Editing a nanobody against a Pseudomonas CdiI protein

Our target was a CdiI immunity protein domain-containing protein from Pseudomonas.

The target sequence: MKRNPEYFVLRGLLFLFDIENTRDDEREKTIVSKNVNDKEELTELFEVLMRPEFLSYTEPERQWCIDTLKYYLEVGDDFDAVFKKITTYFDEDVADQRQFMQVLLECLVKYQLEVSKD

The starting nanobody, numbered sequentially along its chain: QVQLQESGGGLVQAGGSLRLSCAASGSVSTLSGIGWYRQAPGKLRELVAAIVFRRYKYYADSVKGRFTISRDNAKNTVYLQMNSLKAEDTAVYYCNALQLSGSSDTDYWGQGTQVTVSS

Modelled complex:
């Protein structure tokens, strides 16, 4: 297994929102409470749920996630290969998958920078 | 360093089951991925199943629903439960672990275990 850009890295990140994840009433309520098609609400969802999960990774693992997102966004991927394979608790379907991933990338870069200053 | 020791391969009839084990020792707390590859004669080695970031379970489409990966953290052992085996599952199965370390990554490989599925 090599550190390459792979769709399973992105599915691993998004597994937090997947209905196949372990059951957690608080997490599930938080997910359904946010409109994932509103940039501000999506950012808030990532702050509450994604930030703690992402910061539990090691620095090289965090960088692998960031580099994978950057790669697929740069090559113009539509992320169908990611979203087709997951079923989420989101109250609405993700309307613009590239915009979703752009917001995610912005958040992860921000979280990584905040950890680096500590 | 990480050492990987596989066991559980063998000969089985189509439709049967096998359970592979991979015992990991050494610096195992820093493994970012652990799982199985397989290689049939004349084919490229392919990723079959893995645990990535300590909890996400990946499966290749060809085995999803039939194979289950699991981990016993107390024993540092990863299991591959293989059910409903088919002739096309015949291969050498290799345990593999990925250690990410700053600017340098290390892949660890087991010796391989033969799985043969007869019709």

All the structures and binding effects here were computed, and it would take experiments to confirm them.

We began with L100Y, in the nanobody's CDR3 loop, where leucine rested against the target's R3, P60, E61 and W64. The mutant showed reduced predicted binding, so the starting design remained our best so far, the incumbent. Tyrosine lay against target Q63, W64 and D67, hydrogen-bonding to D67, but binder S32 and R54 lost their bonds to target E61. Accommodating the larger ring may have cost more than it gained.

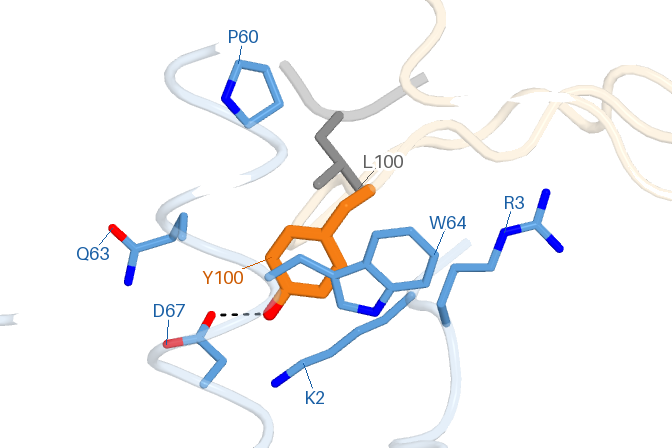
L100Y near target R3, Q63, W64 and D67, with the old binder laid onto the new pose (old side chain gray, new one orange, target residues blue). Here and below, any dashes link polar atoms that lie close in one sampled model; the description keeps to bonds found in a majority of the models.

L100I swapped that same leucine for its isomer. Against the target, this form was predicted to perform far worse than the incumbent. It could not be placed reliably on the target, so there were no contacts to explain the drop.

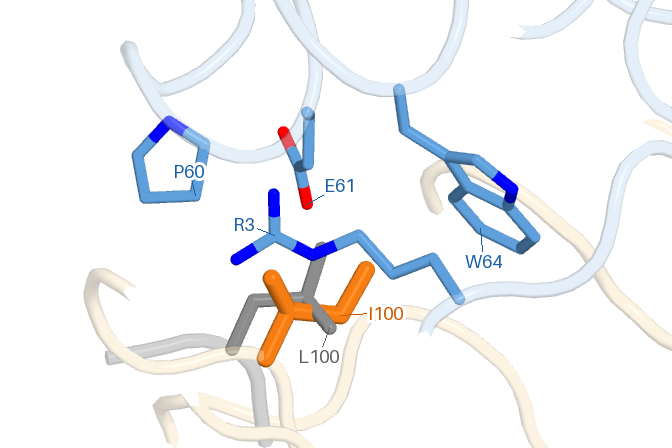
L100I with target R3, P60, E61 and W64.

Y58E changed a CDR2 tyrosine that leaned on target F8. The short version: likely better binding in the prediction, and this mutant became the incumbent. Glutamate kept the F8 contact and formed salt bridges with target R11 and K85, although binder Y37 and N96 lost hydrogen bonds to target M1. An acid suited those basic neighbors, but shedding the bulky ring may also have mattered.

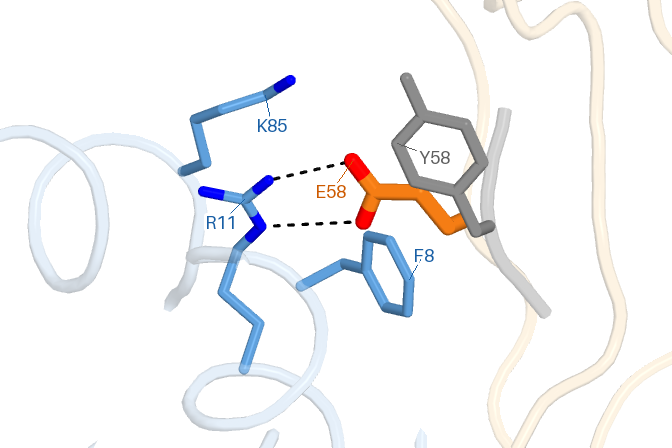
Y58E with target F8, R11 and K85.

G102D replaced a CDR3 glycine that only grazed target P60. With the incumbent as the baseline, it lowered predicted affinity. Aspartate merely brushed target N4, while binder L100 came away from target P60 and E61. Perhaps the loop needed glycine's flexibility to seat that leucine.

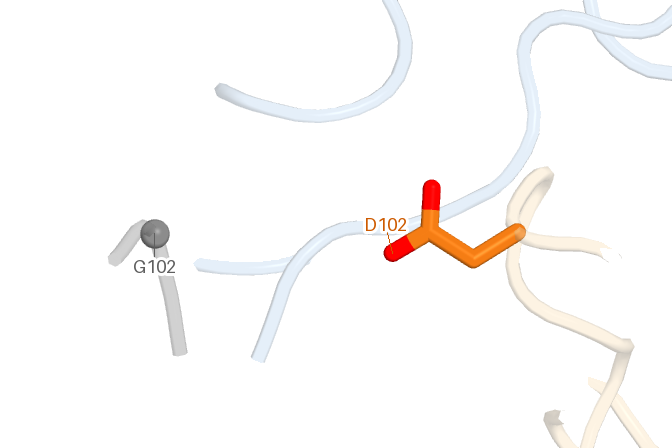
G102D, with the old binder laid onto the new pose and no target residue close enough to draw.

Nearby in CDR3, L98E replaced a leucine lying against target R3 and W64. The prediction: a far worse binder. Glutamate made a salt bridge with R3, but it left W64, and binder D107 lost its own bridge to R3. The mutant had apparently given up a hydrophobic contact just to trade one charge pair for another.

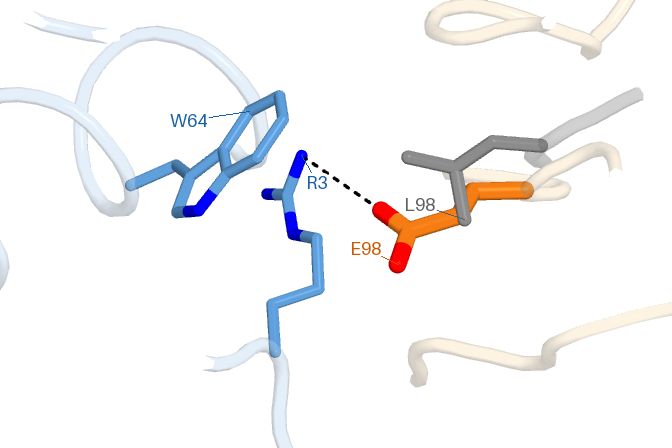
L98E with target R3 and W64.

S104T added a methyl group to a CDR3 serine that had no lasting contact with the target. It seemed to leave predicted affinity intact, and the incumbent stayed. Threonine only skimmed target M1, presumably too lightly to matter.

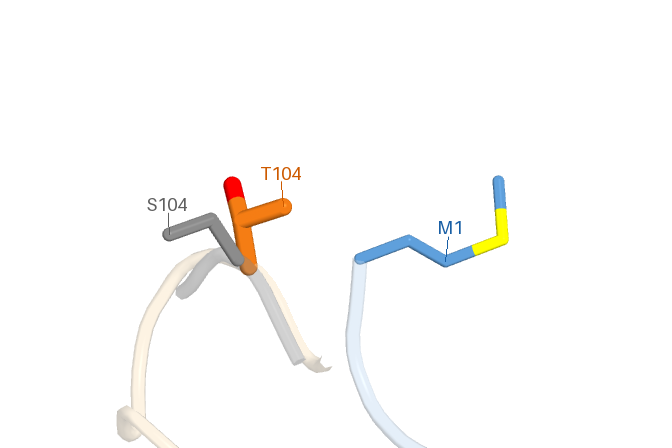
S104T with target M1.

Back in CDR2, R54M replaced an arginine that formed a salt bridge with target E61. The mutant showed reduced predicted binding. Methionine, long but uncharged, found no stable partner, which suggested that the charge had been doing the work.

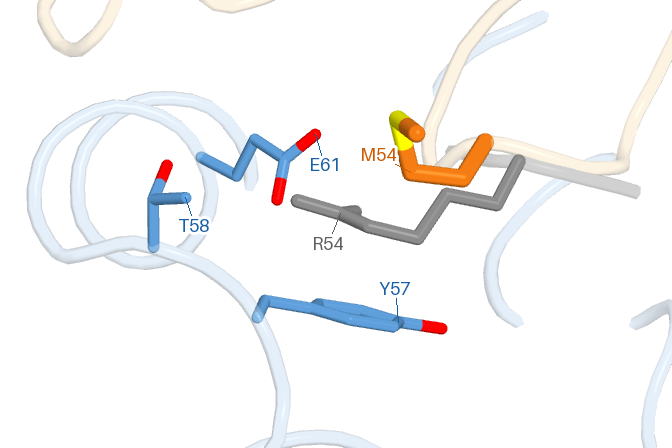
R54M with target Y57, T58 and E61.

R54Y put an aromatic ring in place of the same bridging arginine. Against the target, this form was predicted to perform worse than the incumbent. Tyrosine settled against target Y57, but the E61 bridge was gone, as was the one from binder E58 to target K85. Ring packing seemed a poor substitute for the positive charge.

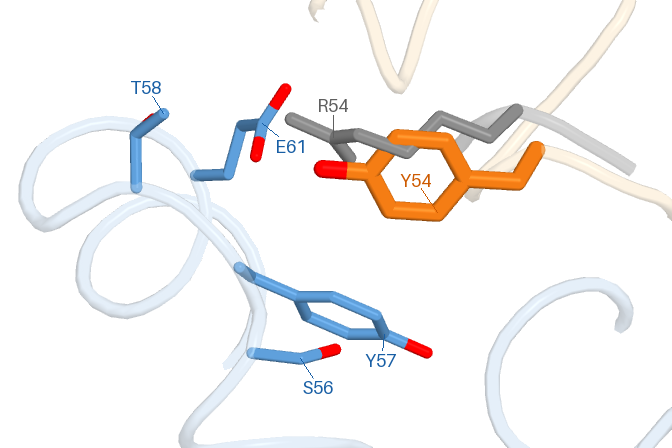
R54Y with target S56, Y57, T58 and E61.

Next door, R55N changed an arginine that hydrogen-bonded to target N21 and paired with target E53. The short version: likely worse binding, as computed. Asparagine held no consistent contact, and the nanobody shifted, with binder S32 and R54 losing their bonds to target E61 as a few other contacts appeared. The long, charged arginine had probably helped hold the nanobody in position.

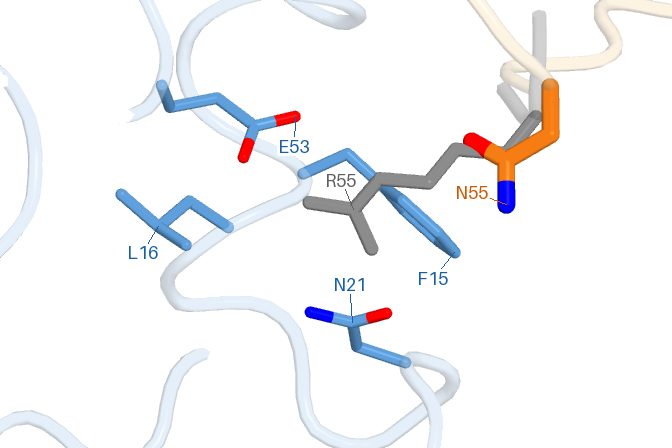
R55N with target F15, L16, N21 and E53.

F53K replaced a CDR2 phenylalanine nestled among target V9, Y57, E61, W64 and C65. Relative to the incumbent, it sharply lowered predicted affinity. No trustworthy bound arrangement emerged, so we could only infer that this largely hydrophobic pocket preferred a ring to a charged chain, even with E61 close by.

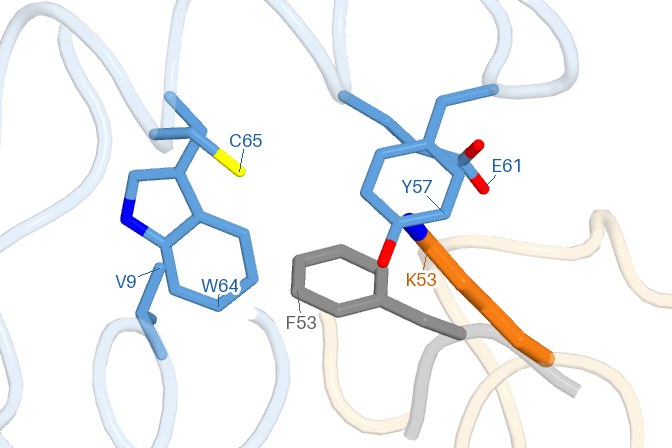
F53K laid onto the earlier design's pose, with target V9, Y57, E61, W64 and C65.

In CDR3, D105S removed the charge from an aspartate in faint contact with target M1 and R3. The prediction: no real change in binding, and the edit was not kept. Serine rested against R3, while binder E58 lost its bridge to target K85. The acid at position 105 appeared dispensable.

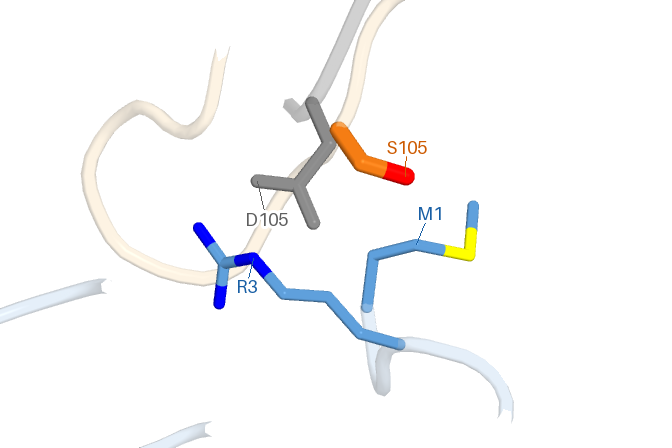
D105S with target M1 and R3.

E58I revisited the CDR2 glutamate that touched target F8 and bridged to R11 and K85. It seemed to leave modelled affinity intact, and the incumbent kept its glutamate. Isoleucine held F8 without either bridge, while binder Y37 regained its hold on target M1. So the earlier gain may have owed as much to replacing tyrosine with something smaller as to adding charge.

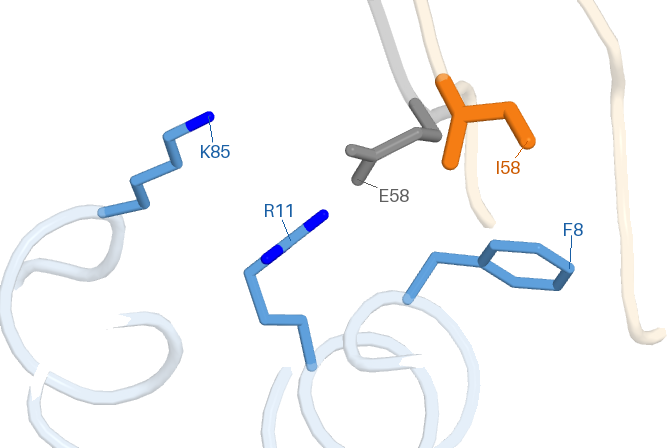
E58I with target F8, R11 and K85.

L100I then came up again, now alongside E58, with the leucine touching target P60, E61 and W64. The mutant showed essentially unchanged predicted binding and was not adopted. Isoleucine retained P60 and W64, plausibly the hydrophobic contacts that mattered. The contacts did not explain why this edit had fared so differently in the starting design.

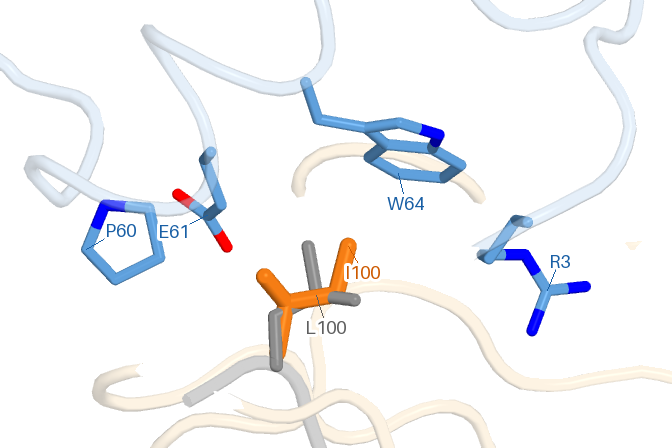
L100I in the E58 background, with target R3, P60, E61 and W64.

D105E lengthened the CDR3 aspartate that lightly brushed target M1 and R3. Against the target, this form was predicted to perform better than the incumbent, and the edit joined Y58E. Glutamate itself made no persistent contact, though binder Y56 gained a hydrogen bond to target R11. The benefit may have been indirect, and the contacts left its cause unclear.

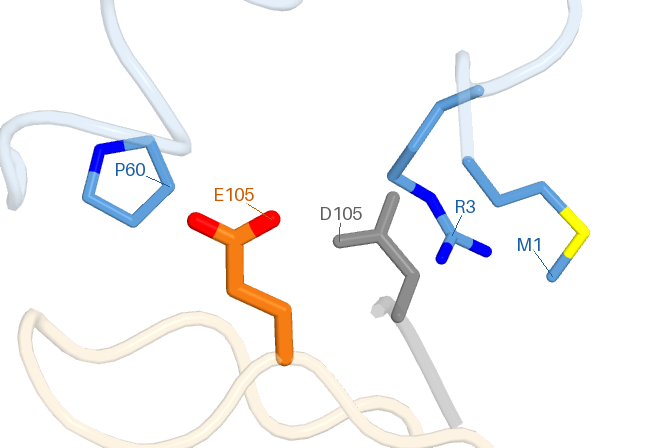
D105E with target M1, R3 and P60.

S104G stripped the side chain from the neighboring serine, which still had no regular partner on the target. The short version: likely worse binding, by prediction. Glycine had no partner either, but binder Y56 lost its hydrogen bond to target R11, and binder L100 lost touch with target R3. Since threonine had been tolerated, extra backbone freedom may have unsettled the loop.

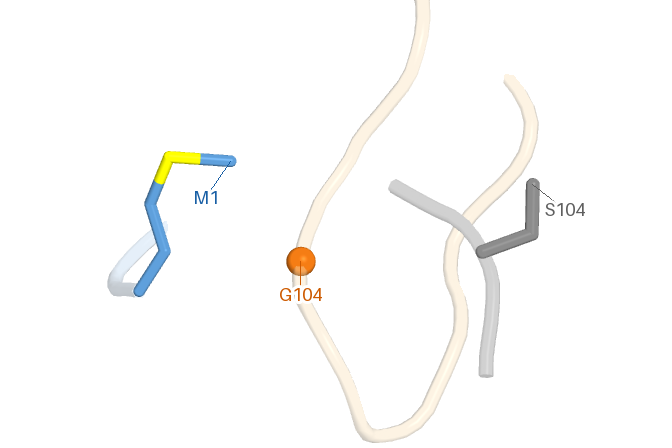
S104G with target M1, the old binder laid onto the new pose.

D107E extended a CDR3 aspartate that formed a salt bridge with target R3. With the incumbent as the baseline, it raised predicted affinity and was carried forward. Glutamate bridged to target K2 instead, lay against target M1 and hydrogen-bonded to its backbone. One more methylene probably gave the acid the reach to engage the very start of the target chain.

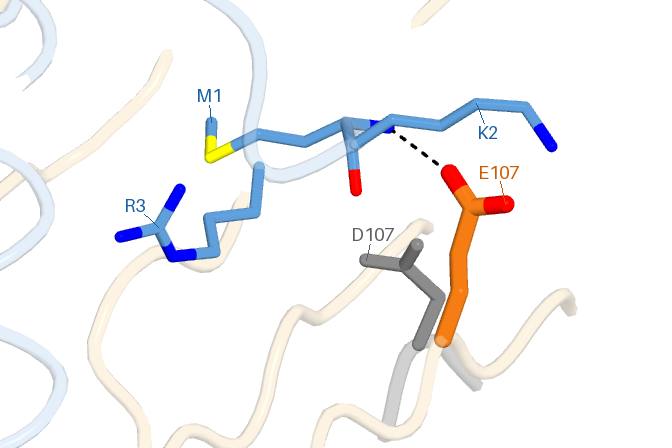
D107E with target M1, K2 and R3.

In CDR1, S32E replaced a serine that sat against target E61 and hydrogen-bonded to it. The prediction: a far worse binder. Glutamate touched target E61 and W64, putting two negative charges side by side, and binder Y37 and N96 lost their hydrogen bonds to target M1. Repulsion where there had been a hydrogen bond was the likely cause.

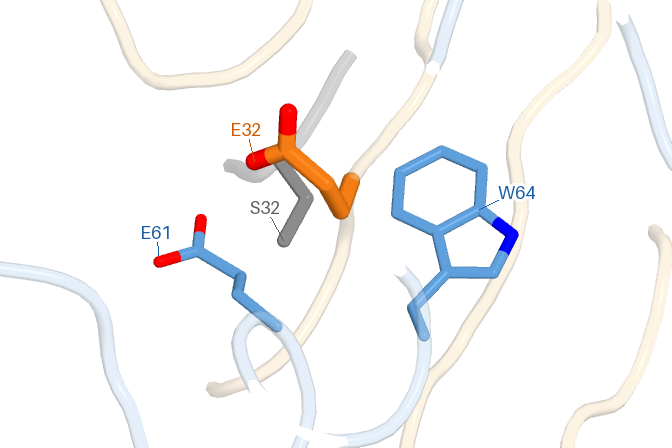
S32E with target E61 and W64.

The best design overall therefore carried Y58E, D105E and E107 from the D107E edit. It was predicted to bind far better than the starting nanobody, with a confidently modelled interface.

Its sequence: QVQLQESGGGLVQAGGSLRLSCAASGSVSTLSGIGWYRQAPGKLRELVAAIVFRRYKEYADSVKGRFTISRDNAKNTVYLQMNSLKAEDTAVYYCNALQLSGSSETEYWGQGTQVTVSS

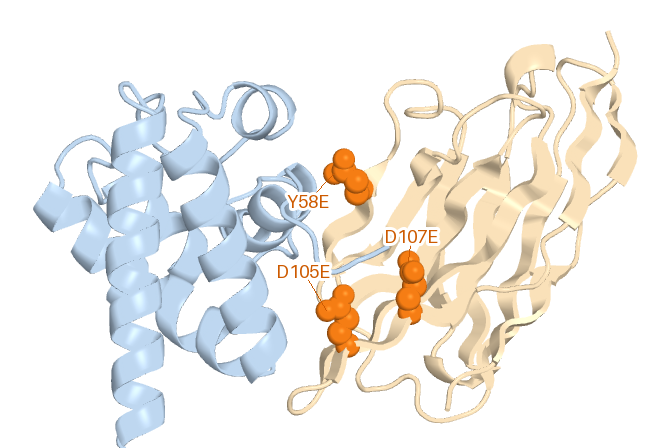
The final complex, with the target pale blue, the binder pale orange and the side chains from Y58E, D105E and D107E as orange spheres.

So what did this target want? The predictions favored a hydrophobic center around target W64, with an aromatic ring at binder position 53, leucine at 98 and leucine at 100, where isoleucine was tolerated in only one background. Around that center they favored a small hydrogen-bonding residue at binder position 32 and arginines at 54 and 55, facing target E61 and E53. At binder position 58, either glutamate or isoleucine served beside target F8. Glutamate was preferred to aspartate at 107, where it reached target M1 and K2, and at 105, which touched target R3 in the final model.

The predictions argued against charge at binder positions 53 and 98, an acid at 32, tyrosine at 100, and giving up either arginine. They also favored keeping glycine at 102 and avoiding it at 104, a reminder that loop residues could matter while hardly touching the target.